# Designing a minibinder against a Bacillaceae helix-turn-helix regulator

The target was a helix-turn-helix transcriptional regulator from Bacillaceae.

Target sequence: MKHIGEKIKDLRLKHGMTLKELGDAIEFNYSNLSKIERGHRKPAIEFLQRLAHYFKVEMSYFFNGQKYLQDEENIEEYQLIDLIEEMKRKNISYEELLEMIRKLDDMKNQVE

Starting binder: SMNLSPSDRRELIRRRRIFKRDLARAVERLREREAAGAGDSEEAREERAFIREYIRMLRRAIVGIRAILAQ

Co-folded model of the target and the binder:
Amino acid sequence: MKHIGEKIKDLRLKHGMTLKELGDAIEFNYSNLSKIERGHRKPAIEFLQRLAHYFKVEMSYFFNGQKYLQDEENIEEYQLIDLIEEMKRKNISYEELLEMIRKLDDMKNQVE
Amino acid sequence: SMNLSPSDRRELIRRRRIFKRDLARAVERLREREAAGAGDSEEAREERAFIREYIRMLRRAIVGIRAILAQ
Repeated sequence: MKHIGEKIKDLRLKHGMTLKELGDAIEFNYSNLSKIERGHRKPAIEFLQRLAHYFKVEMSYFFNGQKYLQDEENIEEYQLIDLIEEMKRKNISYEELLEMIRKLDDMKNQVE
Repeated sequence: SMNLSPSDRRELIRRRRIFKRDLARAVERLREREAAGAGDSEEAREERAFIREYIRMLRRAIVGIRAILAQ
């Protein structure tokens, strides 16, 4: 299974671009881009969103549906990327969050 | 929009930690029900559907808390 850096490199090469060309296109330092492609630096979610927009791919391209729930207290941000994007787009309010928490407390009572 | 008080921020941090623990427990419970879920009774399907919705809501709350705390 390809790690996320290899998927990023594959996209760049598929489009015939150098590291410098891609870095310039998305306004990102190409030396750091190289580190990300080699797996020496973890890509930020905002960086992946820029790539997805630039290459016209879905964010799921970078994650391939991997499961990270075996470590129940360690949820990686990129596993939740679609949800993070939704929350940013909706600009969730504190009042909306409190309503979600209240609904969760009610549901917990039914599960237990 | 109002800025959160320090106590409200501390409470959200506490709730996120609890929700992460609850998420892990709910995922394990769903896995157990899916292993036995070859049965197709209405009750079994309803239970799995409820647990899936609960997991969905937990993930939304965890991400929502992160979004609010970052503001």

All structures and binding outcomes here were computed predictions, untested by experiment.

## Round 1: p.Leu58Ala/p.Arg60Ile

Carrying p.Leu58Ala/p.Arg60Ile, the binder was predicted to attach far less firmly than the starting design, the first baseline. In its second helix, Leu58 had rested against target Leu104, while Arg60 had lain along target Leu83 and Met87, forming a salt bridge with Glu86 despite nearby Lys90. The variant could not be placed reliably. Lost hydrophobic bulk or the lost charge pair might have been responsible, and the baseline was kept.

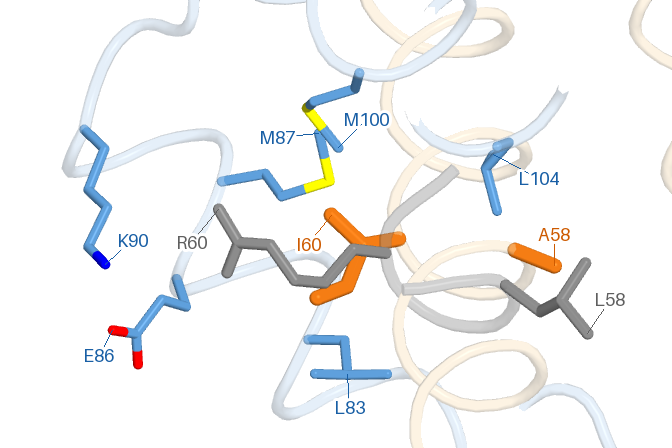
The p.Leu58Ala/p.Arg60Ile swaps near target Leu83, Glu86, Met87 and Leu104, with old side chains gray, new ones orange and target residues blue. Dashes in these pictures mark polar contacts in a single prediction; the text goes by what most predictions agree on, which may be fewer bonds.

## Round 2: p.Lys20Asn/p.Phe50His

With p.Lys20Asn/p.Phe50His, predicted binding suffered greatly. Lys20, in the binder's first helix, had only grazed target Glu72 and Glu73, whereas Phe50, in the second, had covered target Met107, Gln110 and Val111. No dependable binding arrangement emerged. Polar histidine on this largely hydrophobic patch was the likelier cause, although the swaps were not separated. Both were dropped.

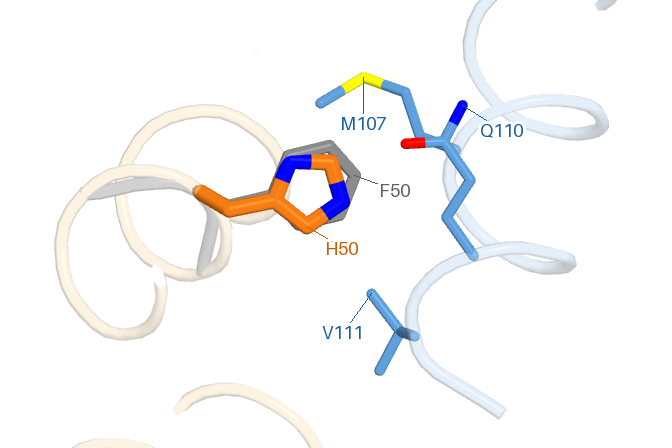
The p.Phe50His swap, overlaid on the earlier pose, beside target Met107, Gln110 and Val111.

## Round 3: p.Val63Ala/p.Ile68Phe

In comparison to the baseline, the binder carrying p.Val63Ala/p.Ile68Phe showed a gain in predicted affinity. Both positions lay late in the second helix. Val63 had touched target Leu80, Leu83, Ile84 and Met87; alanine retained only Leu83 and Ile84. Phe68 met the same target residues as isoleucine had: Ile92, Ser93, Tyr94 and Leu97.

Elsewhere, binder Ile62 reached target Leu80 and binder Ala67 reached Met87 and Lys88, while binder Leu12 and Ile65 lost Leu97. The smaller residue may have let the helix settle closer, and the ring may have filled its site better, but neither could be credited alone. The pair entered the baseline.

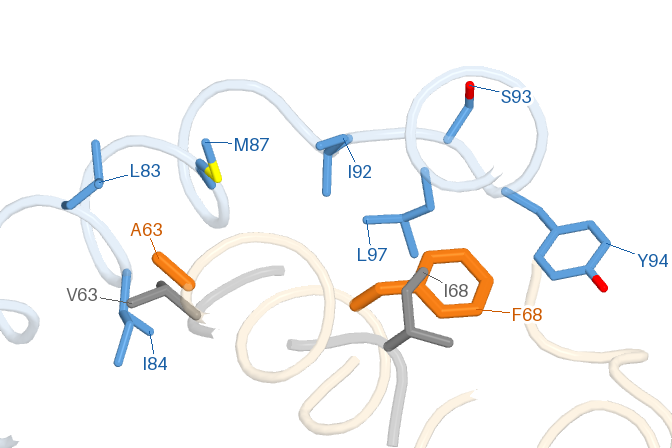
The p.Val63Ala/p.Ile68Phe swaps with target Leu83, Ile84, Ile92, Tyr94 and Leu97.

## Round 4: p.Phe19Leu/p.Ala67Ser

Carrying p.Phe19Leu/p.Ala67Ser, the binder was expected to hold the target less firmly. Phe19, in the first helix, had spanned target Ile101 and Leu104, but leucine reached only Leu104. Serine at binder position 67 kept target Met87 and Lys88 and lost Ile84. Binder Ile65 regained target Leu97, apparently too little to offset the thinner hydrophobic coverage. The baseline stood.

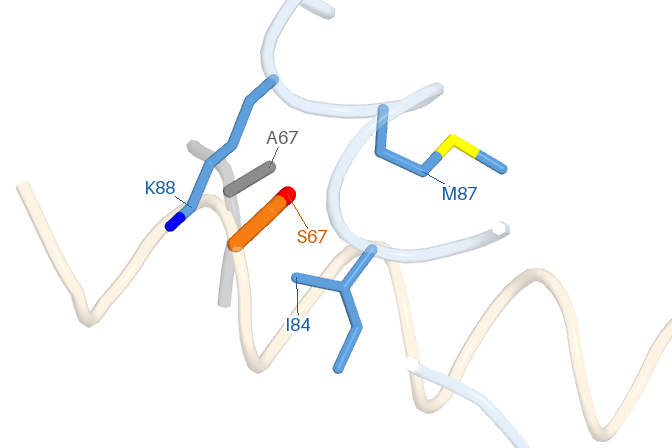
The p.Ala67Ser swap beside target Ile84, Met87 and Lys88.

## Round 5: p.Tyr54Gly

With p.Tyr54Gly, modelled binding suffered severely. Tyr54 had extended from the binder's second helix across target Leu104, Met107, Lys108 and Val111. Glycine left no side chain to cover that surface and also tends to destabilize helices. Either effect could explain why no credible complex was found. Tyrosine was retained.

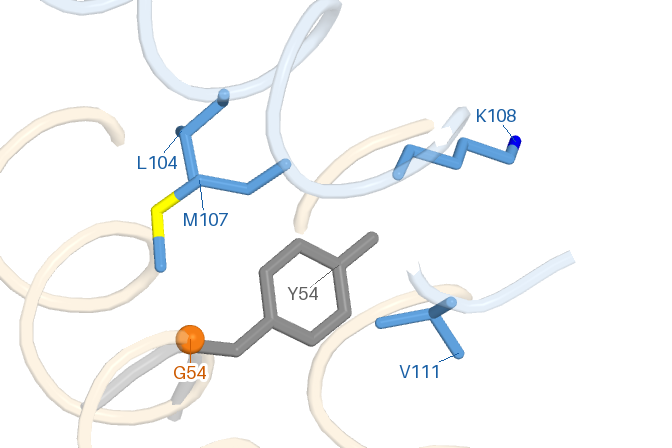
The p.Tyr54Gly swap, overlaid on the earlier pose, with target Leu104, Met107, Lys108 and Val111.

## Round 6: p.Arg31Lys

Relative to the baseline, the binder carrying p.Arg31Lys showed essentially no change in predicted affinity. Neither residue at this first-helix position made lasting contact with the target. Exchanging one positive side chain for another away from the interface presumably disturbed little, and the swap was not adopted.

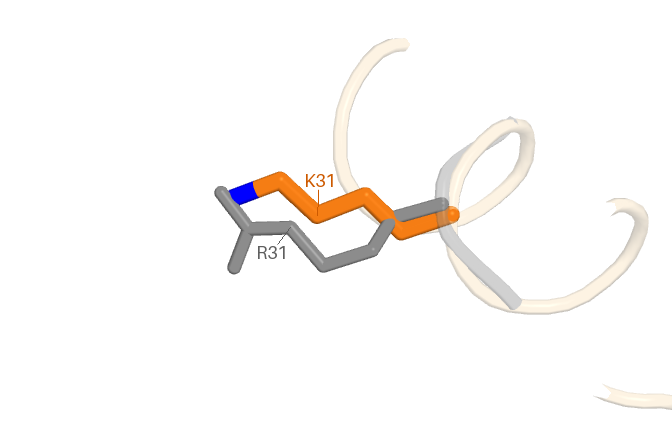
The p.Arg31Lys swap, with the old binder overlaid on the new pose and no target residue near enough to draw.

## Round 7: p.Arg59Tyr/p.Ala67His

Carrying p.Arg59Tyr/p.Ala67His, the binder was predicted to attach about as firmly as before. In the second helix, Tyr59 preserved arginine's contact with target Leu80 and added a hydrogen bond to Gln79. His67 kept target Lys88 but gave up Ile84 and Met87. Binder Leu12, Arg60 and Ala63 recovered contacts with target Leu97, Glu86 and Met87, respectively. Gains and losses may have cancelled, and the baseline was unchanged.

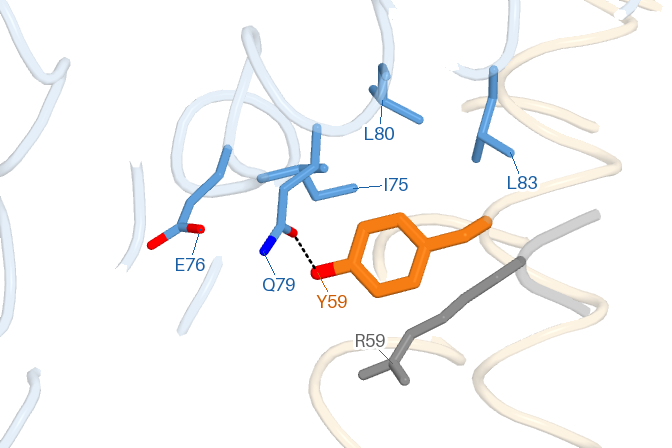
The p.Arg59Tyr swap near target Gln79, Leu80 and Leu83.

## Round 8: p.Phe68Gln

With p.Phe68Gln, computed binding deteriorated sharply. The binder's ring had nestled among target Ile92, Ser93, Tyr94 and Leu97, and with glutamine the binder found no trustworthy position. Since isoleucine had also occupied this site, it probably needed a hydrophobic side chain, for which a polar amide was a poor substitute. Phe68 stayed.

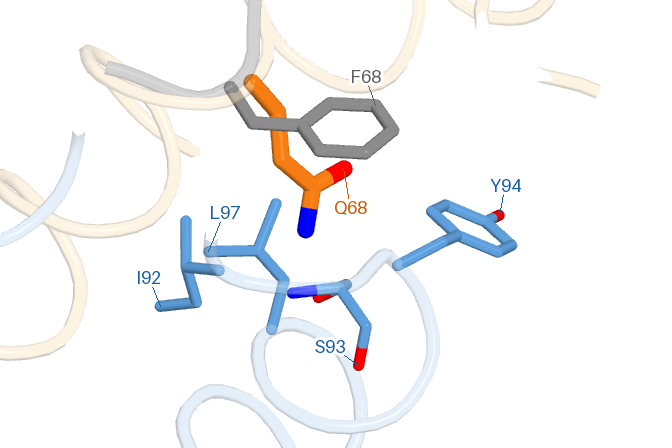
The p.Phe68Gln swap, overlaid on the earlier pose, among target Ile92, Ser93, Tyr94 and Leu97.

## Round 9: p.Arg16Leu/p.Ala63Met

Compared with the baseline, the binder carrying p.Arg16Leu/p.Ala63Met showed a large loss of predicted affinity. Arg16, in the first helix, had formed a salt bridge with target Glu77, and Ala63 had sat against target Leu83 and Ile84. The variant's placement was too uncertain to interpret. Leucine could not pair with the acid, and methionine may have crowded a tight site. Neither swap was kept.

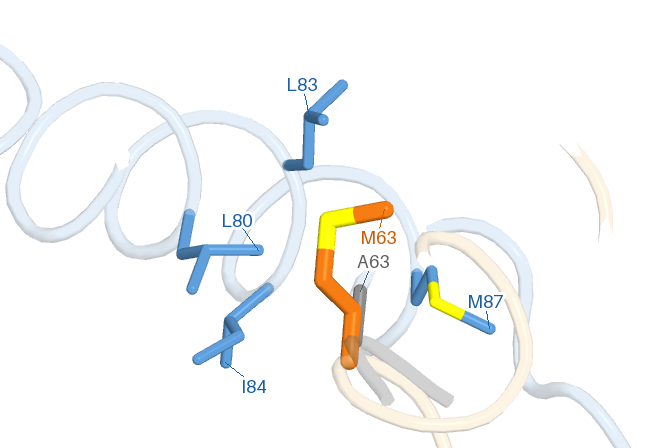
The p.Ala63Met swap facing target Leu80, Leu83, Ile84 and Met87.

## Round 10: p.Met57Thr

Carrying p.Met57Thr, the binder was expected to attach with roughly equal firmness. Threonine maintained this second-helix position's contacts with target Leu104 and Met107 and also touched Lys103. Binder Glu53 gained a salt bridge with target Lys103, and binder Gln71 met target Asn91. Methionine's length thus seemed dispensable, but the added contacts brought no clear benefit, so Met57 remained.

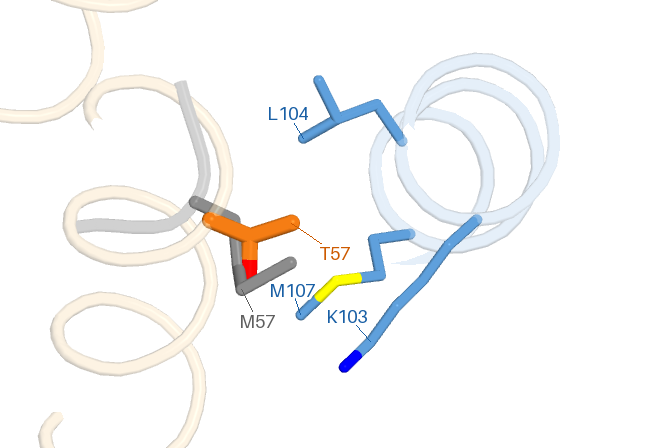
The p.Met57Thr swap beside target Lys103, Leu104 and Met107.

## Round 11: p.Arg15Trp

With p.Arg15Trp, predicted binding was largely unaffected. This first-helix position traded a salt bridge with target Asp105 for hydrophobic contact with Ile101. Binder Leu12 and Ala61 picked up target Leu97 and Met100, respectively, while binder Asp22 approached the similarly charged target Glu112. The exchange appeared about even, and the baseline kept arginine.

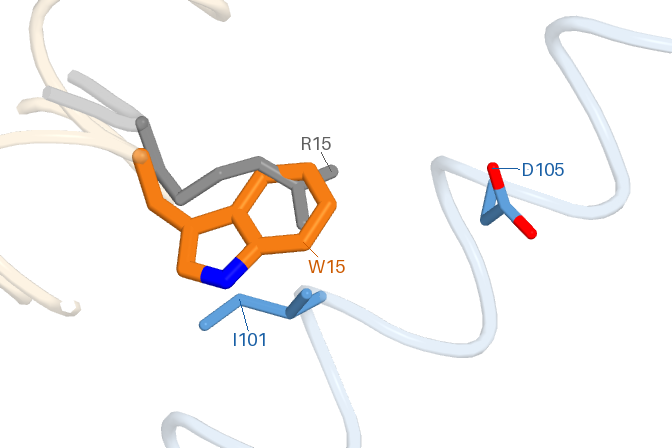
The p.Arg15Trp swap with target Ile101 and Asp105.

## Round 12: p.Leu4Met/p.Leu58Arg

Against the baseline, the binder carrying p.Leu4Met/p.Leu58Arg showed a steep loss of modelled affinity. Met4, in the binder's opening loop, still touched target Tyr94, and Arg58 still touched target Leu104. However, binder Glu53 and Met57 both lost target Met107. A charge against a hydrophobic surface may have unsettled the neighbouring packing, although a contribution from Met4 could not be excluded. The pair was discarded.

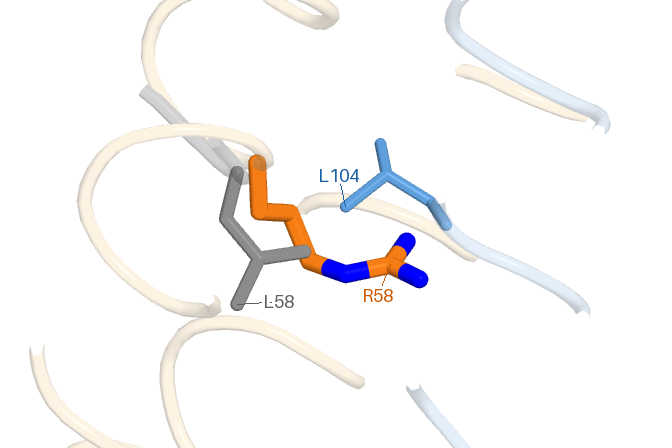
The p.Leu58Arg swap next to target Leu104.

## Round 13: p.Leu12Glu

Carrying p.Leu12Glu, the binder was predicted to attach much less firmly. Leu12, in the first helix, had leaned against target Tyr94, and in some models Leu97 too. The glutamate variant yielded no convincing complex, plausibly because burying a carboxylate in these nonpolar surroundings cost too much. Leucine was retained.

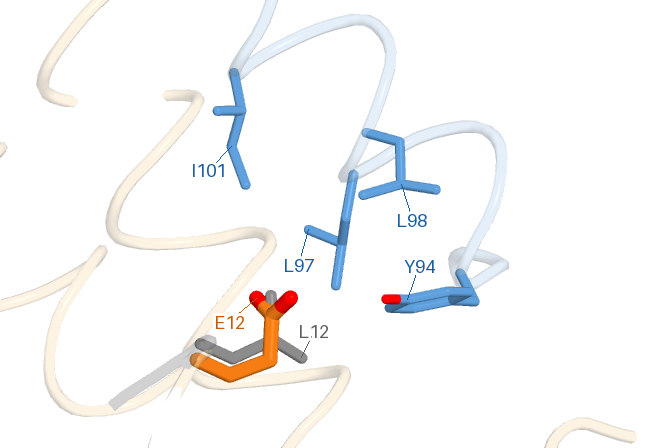
The p.Leu12Glu swap, overlaid on the earlier pose, near target Tyr94, Leu97, Leu98 and Ile101.

## Round 14: p.Arg60Phe/p.Ala63Phe

With p.Arg60Phe/p.Ala63Phe, predicted binding suffered heavily. Binder Arg60 had touched target Met87, and phenylalanine added Leu83 and Met100. Binder Phe63 kept target Ile84 but exchanged Leu83 for Met87. The binder shifted: its Arg59 and Ile62 lost target Leu80, and its Arg66 lost Ile84. Its Leu12 and Ile65 gained target Leu97, while its Asp22 neared the like charge of Glu112. The rings probably displaced the second helix, sacrificing existing contacts to make their own. The baseline stood.

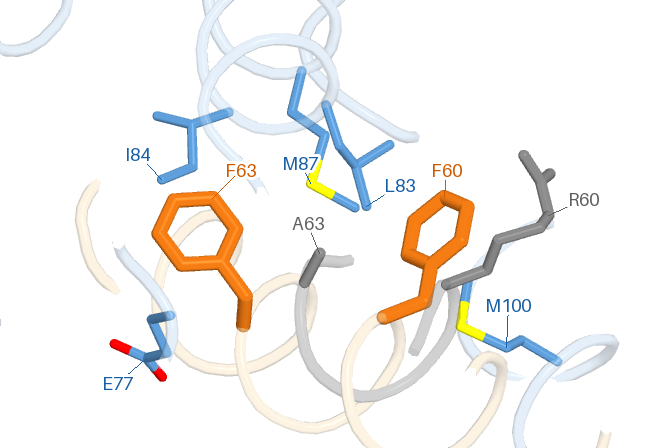
The p.Arg60Phe/p.Ala63Phe swaps with target Leu83, Ile84, Met87 and Met100.

## Round 15: p.Arg66Ile

In comparison to the baseline, the binder carrying p.Arg66Ile showed a gain in computed affinity. Arg66, late in the second helix, had lain against target Glu77 and Ile84 and formed a salt bridge with Glu77. Isoleucine touched both residues without the bridge. A compact hydrophobic group may have suited Ile84 better than a flexible, charged one, though the contacts alone did not explain the gain. This variant became the baseline.

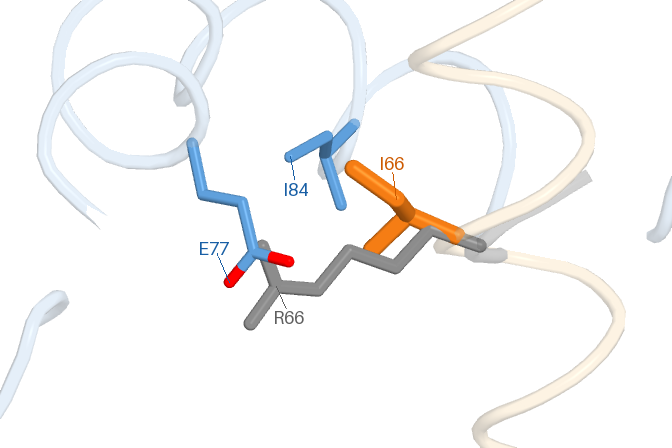
The p.Arg66Ile swap beside target Glu77 and Ile84.

## Round 16: p.Ala63Tyr/p.Ile66Lys

Carrying p.Ala63Tyr/p.Ile66Lys, the binder was expected to hold on far less firmly. Binder Tyr63 kept target Ile84 but lost Leu83, and Lys66 made no persistent contact where isoleucine had met target Glu77 and Ile84. The binder moved, and its Ala67 lost target Lys88. Crowding at position 63 would fit the earlier methionine and phenylalanine results, but losing Ile66 could also have contributed. Both swaps were dropped.

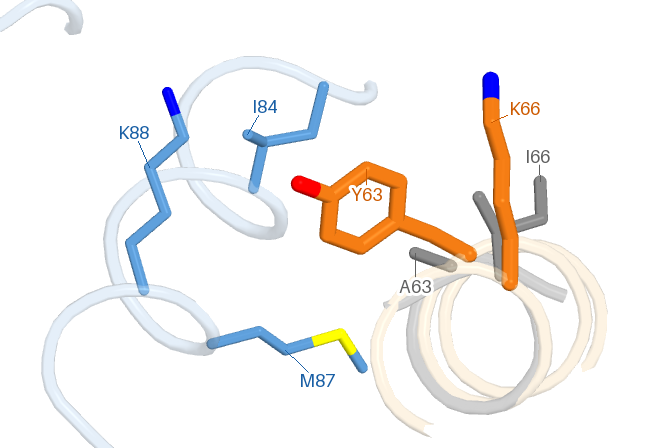
The p.Ala63Tyr/p.Ile66Lys swaps near target Ile84, Met87 and Lys88, with the old binder overlaid on the new pose.

## Round 17: p.Ala67Pro

With p.Ala67Pro, modelled binding weakened. Binder Ala67 had touched target Met87 and Lys88, whereas proline reached only Lys88. Histidine had also lost Met87 without an overall penalty, albeit alongside another swap. Proline's inability to donate a backbone hydrogen bond may therefore have mattered more, distorting the helix just before Phe68. Alanine stayed.

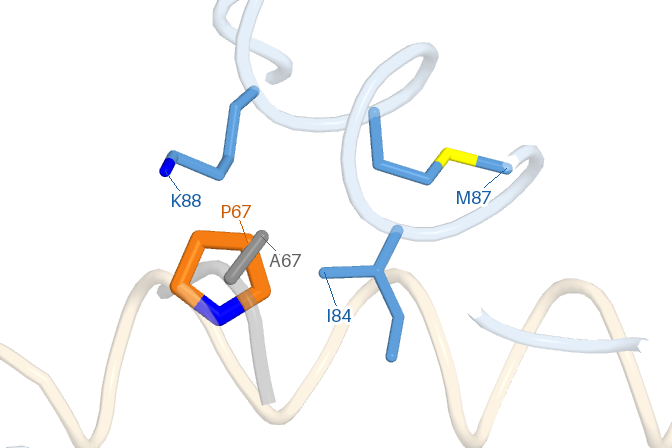
The p.Ala67Pro swap near target Ile84, Met87 and Lys88, with the old binder overlaid on the new pose.

## The final design

The best design came from round 15 and carried p.Val63Ala/p.Arg66Ile/p.Ile68Phe. It was predicted to bind far better than the starting design, with a confidently modelled interface.

Final binder: SMNLSPSDRRELIRRRRIFKRDLARAVERLREREAAGAGDSEEAREERAFIREYIRMLRRAIAGIIAFLAQ

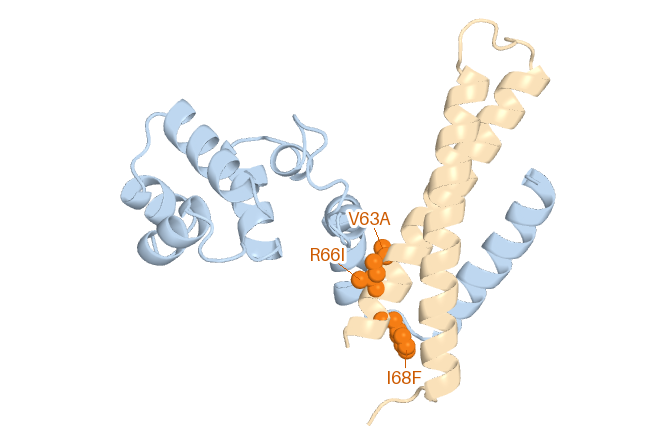
The whole final complex, with the target pale blue, the binder pale orange and side chains that differ from the start as orange spheres.

## What the predictions favored

The predictions favored hydrophobic coverage of the target's helices from Leu80 to Val111 and the loop between them. Single swaps gave the clearest evidence: binder position 54 called for a large side chain such as tyrosine over target Leu104, Met107 and Val111, while positions 12 and 68 called for nonpolar ones around target Tyr94 and Leu97. At binder position 66, isoleucine beside target Ile84 was preferred to a salt-bridging arginine.

Paired swaps suggested, less certainly, keeping binder Phe19 and Leu58 against target Leu104, Phe50 against Met107 and Val111, and Arg60 along Met87. They also favored a small residue at binder position 63, facing target Leu83 and Ile84. Binder positions 15, 31 and 57 tolerated the substitutions tried.

The changes to avoid were polar or charged groups at the hydrophobic anchors, removal of the Tyr54 ring, bulk at position 63 and proline at position 67. Extra contacts alone did not ensure better predicted binding, especially when the binder had to shift to make them.